# A nanobody at the surface of a bacterial aldolase

The target was 2-dehydro-3-deoxy-6-phosphogalactonate aldolase from Gammaproteobacteria: MANLKANPFFQSLPLVAILRGILPSEILPAAKILIEEGYRFIEVPLNSPDALMSIKLLVDEYGDEAIVGAGTVTDQQKLIDVLETGAKLIVTPNMNPDVISIASKRGCIVMPGIQTTTEAFTALSCGASALKFFPAEVIGAKGIKAMKSVLPEGTVCLPVGGVAANKESMQEYLDVGADGFGLGSGLYQKGMSLEELKSRSHAYKKAWLGTQK

The starting binder was a nanobody of 124 residues: QVQLQESGGGLVQPGSSLRLSCAASGFTFDKYSMHWVRQAPGKGPEWVSSISSKGRFTNYATSVKGRFSISRDNPSKTLYLQMNSLRPEDSAVYYCARNRYGPLYFLNFEDLYRGQGTQVTVSS

In silico complex, binder last:
Amino acid sequence: MANLKANPFFQSLPLVAILRGILPSEILPAAKILIEEGYRFIEVPLNSPDALMSIKLLVDEYGDEAIVGAGTVTDQQKLIDVLETGAKLIVTPNMNPDVISIASKRGCIVMPGIQTTTEAFTALSCGASALKFFPAEVIGAKGIKAMKSVLPEGTVCLPVGGVAANKESMQEYLDVGADGFGLGSGLYQKGMSLEELKSRSHAYKKAWLGTQK
Amino acid sequence: QVQLQESGGGLVQPGSSLRLSCAASGFTFDKYSMHWVRQAPGKGPEWVSSISSKGRFTNYATSVKGRFSISRDNPSKTLYLQMNSLRPEDSAVYYCARNRYGPLYFLNFEDLYRGQGTQVTVSS
Repeated sequence: MANLKANPFFQSLPLVAILRGILPSEILPAAKILIEEGYRFIEVPLNSPDALMSIKLLVDEYGDEAIVGAGTVTDQQKLIDVLETGAKLIVTPNMNPDVISIASKRGCIVMPGIQTTTEAFTALSCGASALKFFPAEVIGAKGIKAMKSVLPEGTVCLPVGGVAANKESMQEYLDVGADGFGLGSGLYQKGMSLEELKSRSHAYKKAWLGTQK
Repeated sequence: QVQLQESGGGLVQPGSSLRLSCAASGFTFDKYSMHWVRQAPGKGPEWVSSISSKGRFTNYATSVKGRFSISRDNPSKTLYLQMNSLRPEDSAVYYCARNRYGPLYFLNFEDLYRGQGTQVTVSS
């Protein structure tokens, strides 16, 4: 997937669901809710309980209906373990060139976290599919705008952290060139009911559609 | 060894319907997404439609959406394409295809399995 903007799943709903803390017993019912709502990017952070098991279950059941994988893939050993599950989505909080390069060569969609232009250019040179602007609430729309002014045209920018489920919050970032969002604790928290997940995932989808007129 | 065999093509008039079939063997059919691709003379291959391994998700190229319907029968290892309201621009050789690696949404033209194809010709 060299060009994420051309990916039909991304074009349909460019929202990444981050299921930090989810249990293996919860992952398939949660993924069903998200996919039925139209989500096509789902990641389980590795600091979640038995995360590799949850990721494997996701890949086996939904891997051809969604792009699924892992978050918090901070180093090469963690990446190796994740790749054994068949995961195709690799999200990191940090910019680790080895993780980006290896995952990209394996055909994964890779979304490394960045806060500086040096990190951004390095990530792109290593084959990153998108740049995770994290934490977005700290960088701010002005910070993203400034960085976008020097980044190559067509760079995919995903604010992550503190994005609210309303049109105004999303539009603030879209006005400065964001292309989609990573949705963390506003979407899912450890122990959250499936009914609450359904409600929040719908709210984020509705907010997104509101920005698309 | 993966084998895919398309059938059901023919010469028809504009506005007609055709149903294509694809018999699959040599792999666990219900674990893979399946695709239809078409190729008109002198043109590159064009993705037409996809269906997920369990049949829960389908998608179509803009040019055929609303007219074509993809389906599968996993017990009989058969993929189908119902083509309604056929137009001259639908004339092509139609191939069923499976990605060589993984059940990705996008069909990777450089790394896929396909059959020999079935000719569809729409002409007055």

Every structure and binding outcome here came from computation rather than experiment. Residues are numbered sequentially along each chain, not by an antibody scheme.

The site on the target comprised an acidic stretch from Asp60 to Glu65, a hydrophobic patch at Pro8 and Phe9, and a loop bearing Lys88. Of the binder's three recognition loops, CDR1 and CDR2 faced the acidic stretch: Ser33 and Ser53 hydrogen-bonded to target Asp64, and Arg56 formed salt bridges with target Glu61 and Glu65. CDR3 lay against the patch and the lysine.

## CDR2 and the acidic stretch

In trial 1, where Ser53→His and Arg56→Lys were made, predicted affinity slipped. The variant could not be placed reliably on the target. Histidine may have crowded target Asp64, and lysine offers fewer hydrogen-bond donors than arginine to the target's glutamates, but these effects were not separated. The starting design remained the running best.

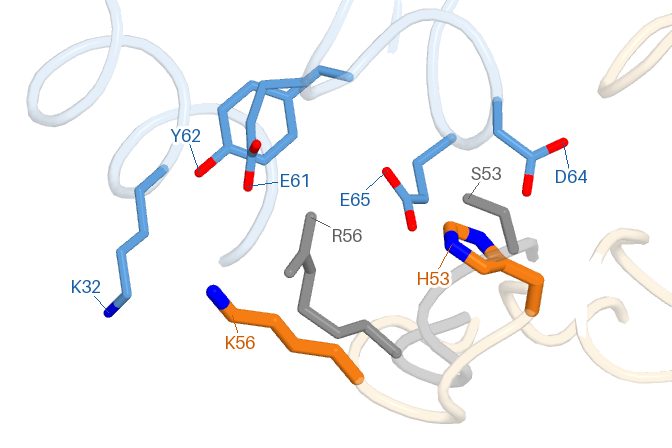
Ser53→His and Arg56→Lys near target Glu61, Asp64 and Glu65, with old side chains gray, new ones orange and target residues blue. Each close-up shows one of several predicted models, with close polar atoms joined by dashes; the text counts only contacts that most of the models share.

## CDR3 and the target's amino terminus

Trial 2 made two substitutions, Pro103→Asn and Phe106→Tyr, and the predicted outcome was improved binding. Proline had only grazed target Gly63 and Asp64, whereas asparagine, whose amide can donate to a carboxylate, packed against Asp64 and hydrogen-bonded to it. Binder residue 106 moved from target Asn7 and Pro8 to Met1, and binder Tyr105 gained a hydrogen bond to target Asn7. Either substitution could have helped, and both were kept.

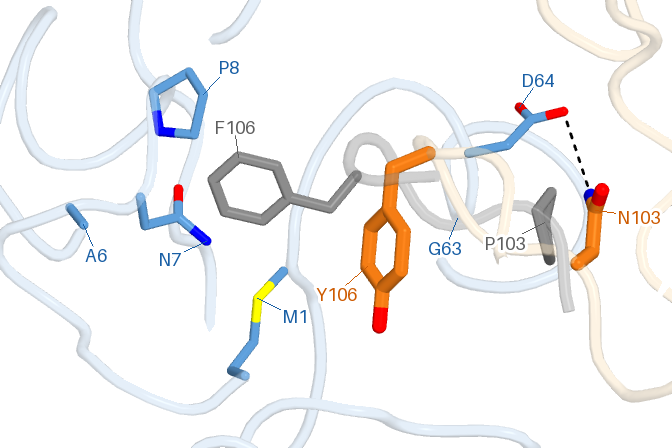
Pro103→Asn and Phe106→Tyr near target Met1, Asn7, Pro8 and Asp64.

Introducing Asn103→Gly and Tyr105→Gly in trial 3 sharply lowered predicted affinity. No dependable binding geometry emerged. The binder lost the amide that met target Asp64 and the phenol that met target Met1, Asn7, Phe9 and Ile67, and the glycines probably loosened the loop as well. Both were discarded.

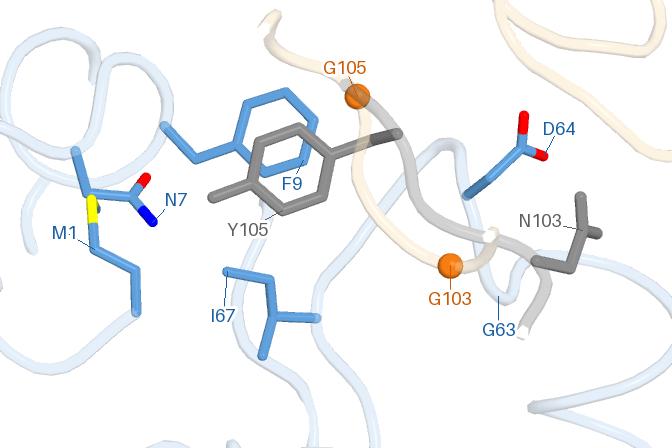
Asn103→Gly and Tyr105→Gly near target Asn7, Phe9, Asp64 and Ile67.

## Around target Asp64 and Glu65

The sequence containing Phe57→Leu and Leu104→Tyr, in trial 4, was predicted to bind more tightly. Leucine rested against target Phe9 and Glu65 as phenylalanine had, and binder residue 104 still only brushed target Lys88, so these contacts did not explain the gain. Elsewhere, binder Tyr106 left target Met1 for Pro8 and Phe9, plausibly a better seat for a ring, while binder Tyr105 lost its bond to target Asn7. Both substitutions were carried forward.

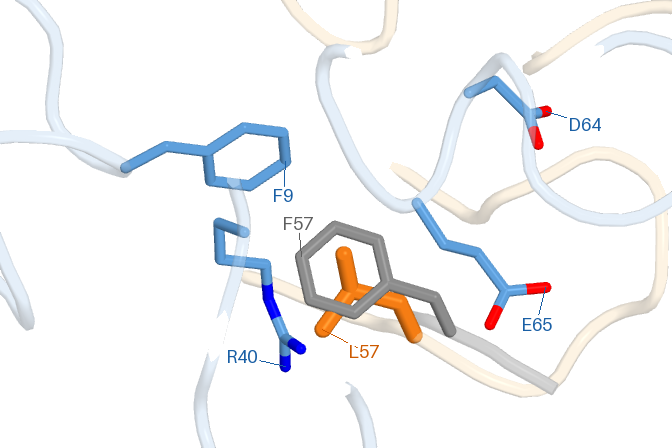
Phe57→Leu near target Phe9, Arg40, Asp64 and Glu65.

Trial 5 assessed the variant with Arg56→Lys and Tyr104→Lys, whose predicted binding was far weaker than that of the running best. Its placement was uncertain. Arginine had bridged target Glu61 and Glu65, bonded to the Glu61 backbone and leaned on Tyr62, a network that lysine probably could not reproduce. A positive charge at binder position 104 may also have repelled target Lys88. Neither was kept.

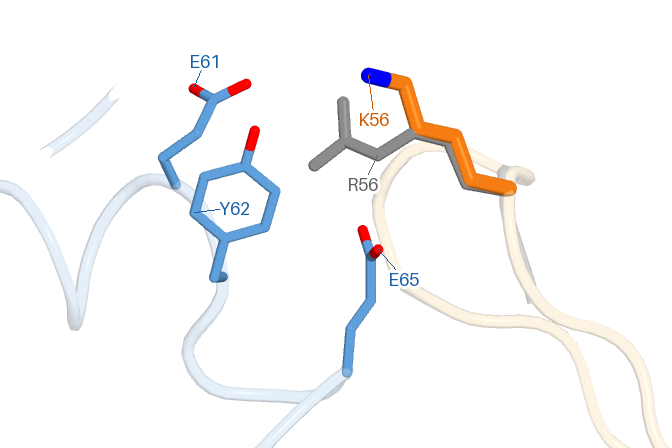
Arg56→Lys, overlaid on the earlier pose, near target Glu61, Tyr62 and Glu65.

In trial 6, where Ser53→His was made alone, predicted affinity fell steeply. Serine had held target Asp64 through backbone and side-chain hydrogen bonds, whereas the histidine variant found no convincing fit. This substitution was thus damaging by itself, probably because a ring could not occupy the space of a small hydroxyl. Serine stayed.

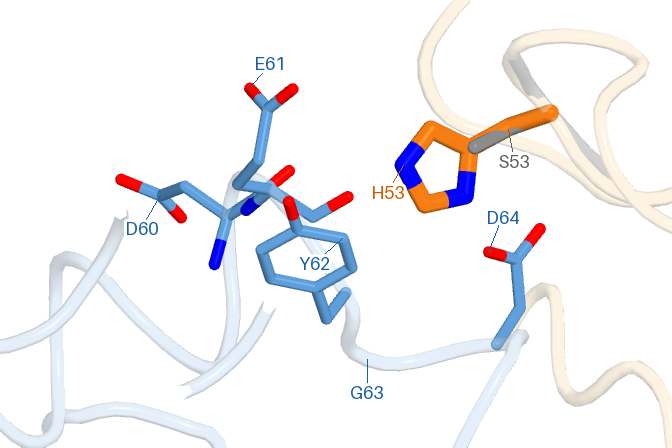
Ser53→His, overlaid on the earlier pose, near target Asp60 through Asp64.

## The first part of CDR3

Trial 7 made a single substitution, Tyr101→Asp, and the computed outcome was improved binding. The tyrosine, which began against target Lys88, had no persistent target contact by this stage, and neither did the aspartate. Contacts therefore left the gain unexplained, although longer-range attraction to that lysine was possible. Asp101 joined the running best.

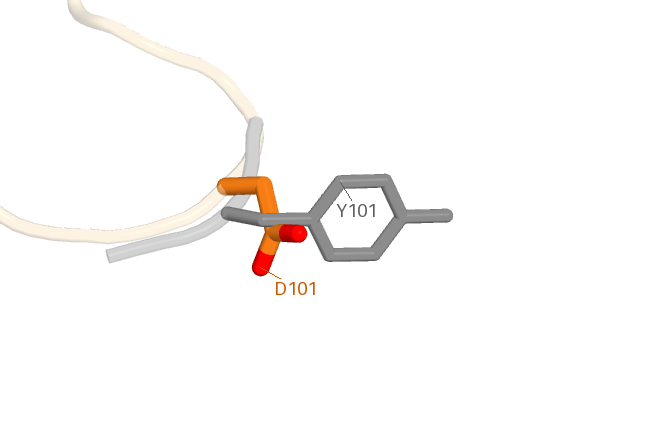
Tyr101→Asp, with no target residue close enough to be drawn.

Introducing Gly55→Ser and Gly102→Pro in trial 8 raised predicted affinity. Neither position touched the target steadily, before or after. However, binder Asp101 gained a salt bridge to target Lys88 and binder Tyr104 reached target Met1, while binder Asn103 stopped packing against target Asp64. Replacing flexible glycines may have steadied CDR2, CDR3 or both in a useful shape. Both substitutions were retained.

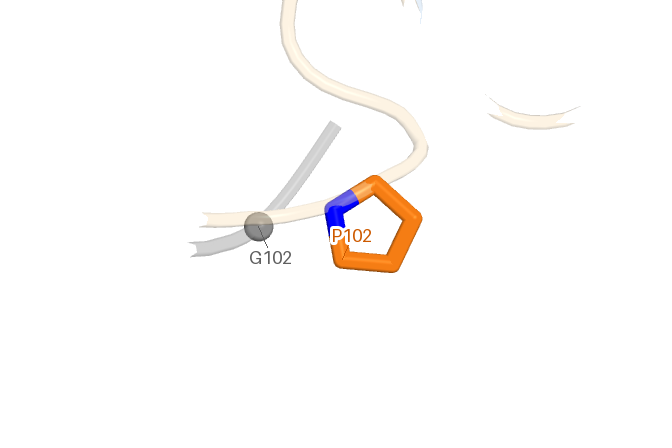
Gly102→Pro, with no target residue near enough to appear.

## Between the acidic stretch and the hydrophobic patch

The sequence containing Asn103→Tyr and Tyr105→Lys, in trial 9, was predicted to bind far more loosely. Asparagine had lain against target Val59 and Gly63; its replacement reached Val59, Gly86 and Lys88 and hydrogen-bonded to Asp60. Binder residue 105 shifted from target Asp64 to Phe9, which binder Tyr106 no longer touched. Putting a charge on the hydrophobic patch in place of a ring may have outweighed the new contacts. The pair was dropped.

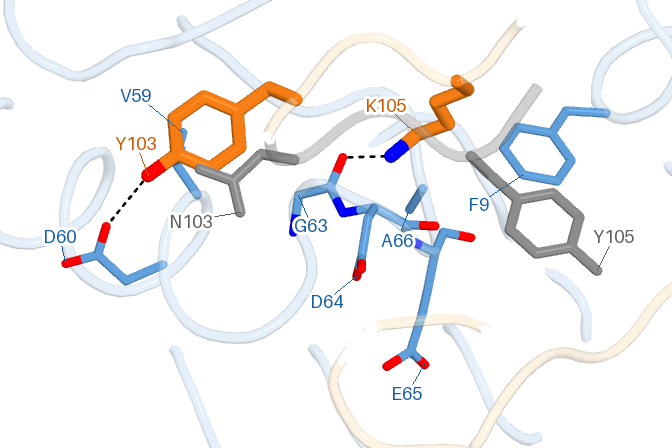
Asn103→Tyr and Tyr105→Lys near target Phe9, Val59, Asp60 and Asp64.

Trial 10 examined the variant with Ser53→Tyr and Tyr104→Arg, whose modelled binding was much weaker than that of the running best. No reliable complex was obtained. A bulky ring again replaced the serine bonded to target Asp64, while arginine replaced a tyrosine resting on target Met1. Crowding or the added charge could have been responsible, and neither substitution was kept.

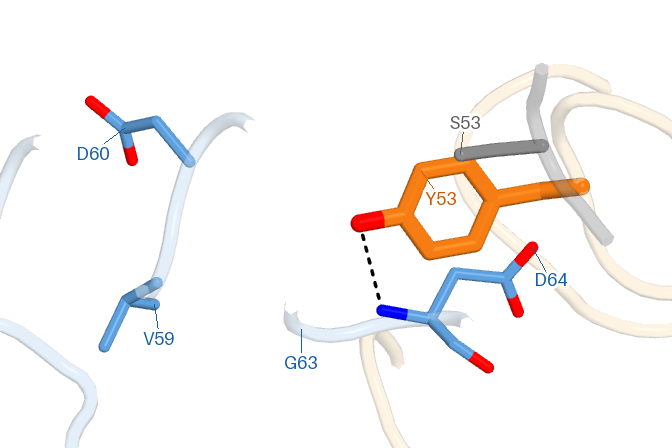
Ser53→Tyr near target Val59, Asp60, Gly63 and Asp64.

In trial 11, where Ser53→Thr and Asn103→Gln were made, predicted affinity declined. Threonine preserved serine's hydrogen bonds to target Asp64 and added packing, while the longer glutamine kept target Gly63 but traded Val59 for Lys88. The contacts showed no clear cause, though either position may have been sensitive to one extra carbon. The running best was unchanged.

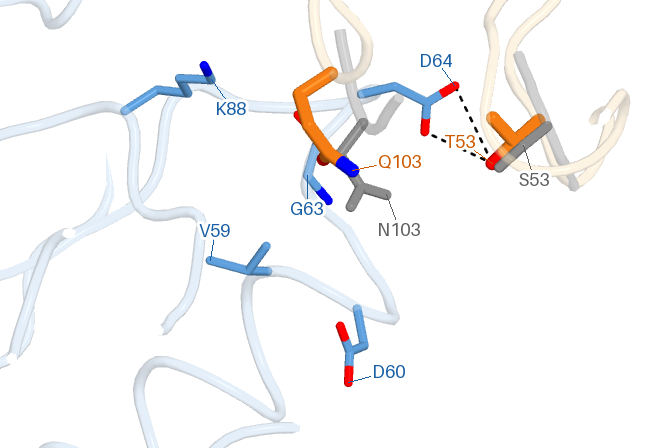
Ser53→Thr and Asn103→Gln near target Val59, Gly63, Asp64 and Lys88.

Trial 12 combined Ser52→Asp with Tyr106→Glu, and the predicted outcome was a large decline in binding. The variant had no trustworthy orientation. Serine had sat at the fringe of target Asp64 and Glu65, where another carboxylate would probably be repelled, and glutamate seemed ill suited to replace a ring on target Pro8 and Phe9. Both were set aside.

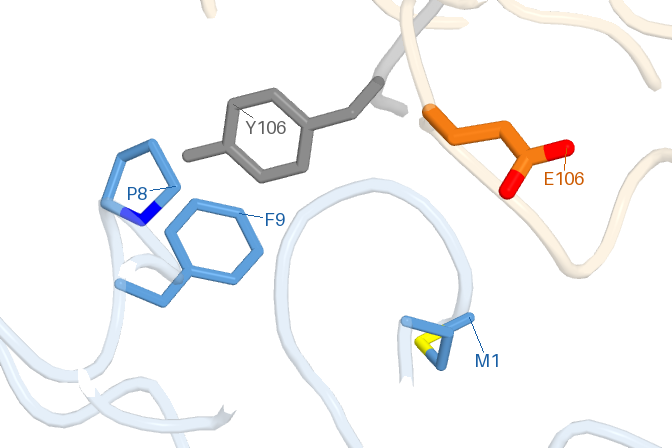
Tyr106→Glu, overlaid on the earlier pose, near target Met1, Pro8 and Phe9.

## CDR1, CDR2 and target Asp64

Introducing Ser33→Ala and Tyr106→Phe in trial 13 raised the expected affinity. Alanine lacked serine's hydroxyl, but packed against target Asp64 and made a backbone hydrogen bond with it. Phenylalanine, the original residue at 106, kept target Pro8 and Phe9 and added Asn7. Shedding either hydroxyl may have allowed a closer fit, and both substitutions were adopted.

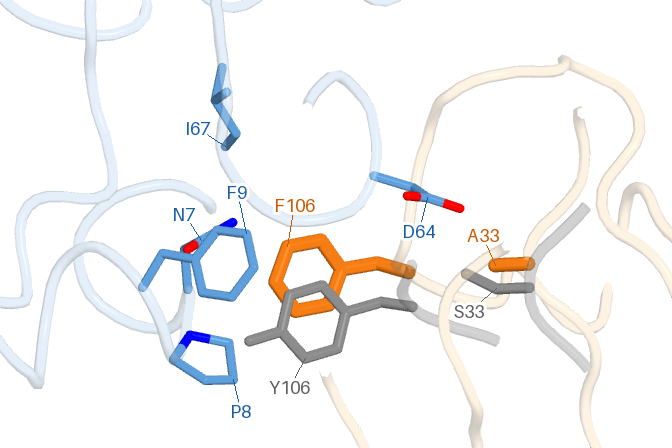
Ser33→Ala and Tyr106→Phe near target Asn7, Pro8, Phe9 and Asp64.

The sequence containing Ala33→Tyr and Phe106→Tyr, in trial 14, was predicted to bind much more loosely. Its contacts could not be assigned with confidence. Because earlier designs had accommodated Tyr106, the likelier cause was the large ring at binder position 33, where alanine had fitted against target Asp64. Neither was retained.

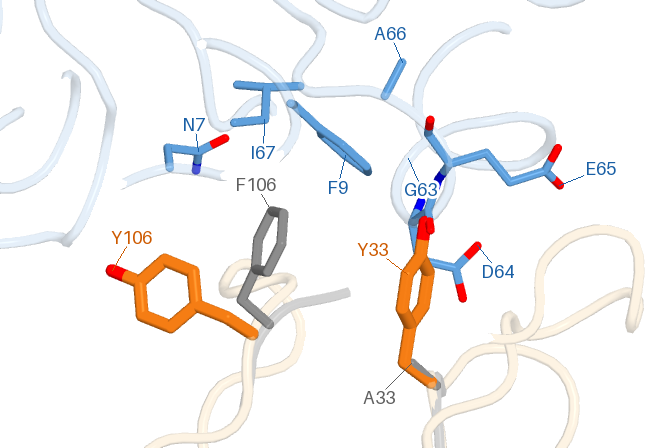
Ala33→Tyr and Phe106→Tyr, overlaid on the earlier pose, near target Asn7, Phe9, Asp64 and Ile67.

Trial 15 assessed the variant with Ser52→Arg and Lys54→Tyr, whose predicted binding was far weaker than that of the running best. It settled into no clear position. Serine had packed against target Asp64, while lysine had bonded to the backbone of target Asp60 and lain along Glu61. Arginine may have been too large despite its complementary charge, and tyrosine removed a positive charge from an acidic neighborhood. Both were rejected.

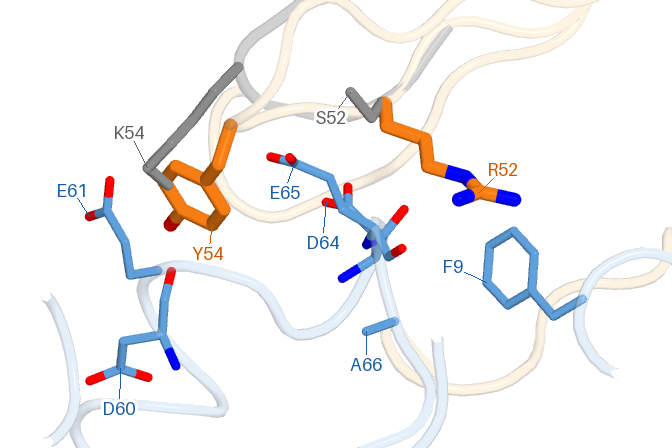
Ser52→Arg and Lys54→Tyr, overlaid on the earlier pose, near target Asp60, Glu61, Asp64 and Glu65.

## The whole interface

The best design came from trial 13 and carried Ser33→Ala, Gly55→Ser, Phe57→Leu, Tyr101→Asp, Gly102→Pro, Pro103→Asn and Leu104→Tyr. It was predicted to bind far better than the start, with a confidently modelled interface.

Its sequence was: QVQLQESGGGLVQPGSSLRLSCAASGFTFDKYAMHWVRQAPGKGPEWVSSISSKSRLTNYATSVKGRFSISRDNPSKTLYLQMNSLRPEDSAVYYCARNRDPNYYFLNFEDLYRGQGTQVTVSS

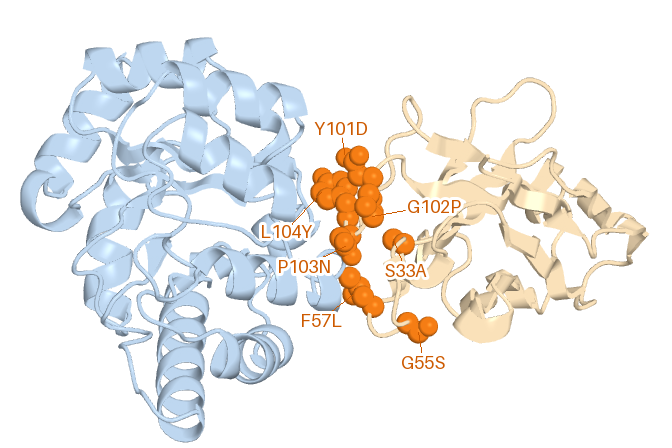
The final complex, with the target pale blue, the binder pale orange and side chains that differ from the start as orange spheres.

The predictions favored small binder residues around target Asp64: Ala33, Ser52 and the hydrogen-bonding Ser53. Beside them, positively charged Lys54 and Arg56 met the acidic stretch. The target's hydrophobic patch was best served by nonpolar or aromatic side chains, at binder Leu57, Tyr105 and Phe106. In CDR3, the favored design offered Asp101 and Tyr104 to target Lys88, and the compact Asn103 to target Val59 and Gly63.

The predictions disfavored variants with bulk at binder positions 33, 52 or 53, an acid at 52, lysine at 56, charges at 104 to 106, or glycines at 103 and 105. Only Ser53→His and Tyr101→Asp were tested alone, so the other preferences remained inferences from paired substitutions and modelled contacts.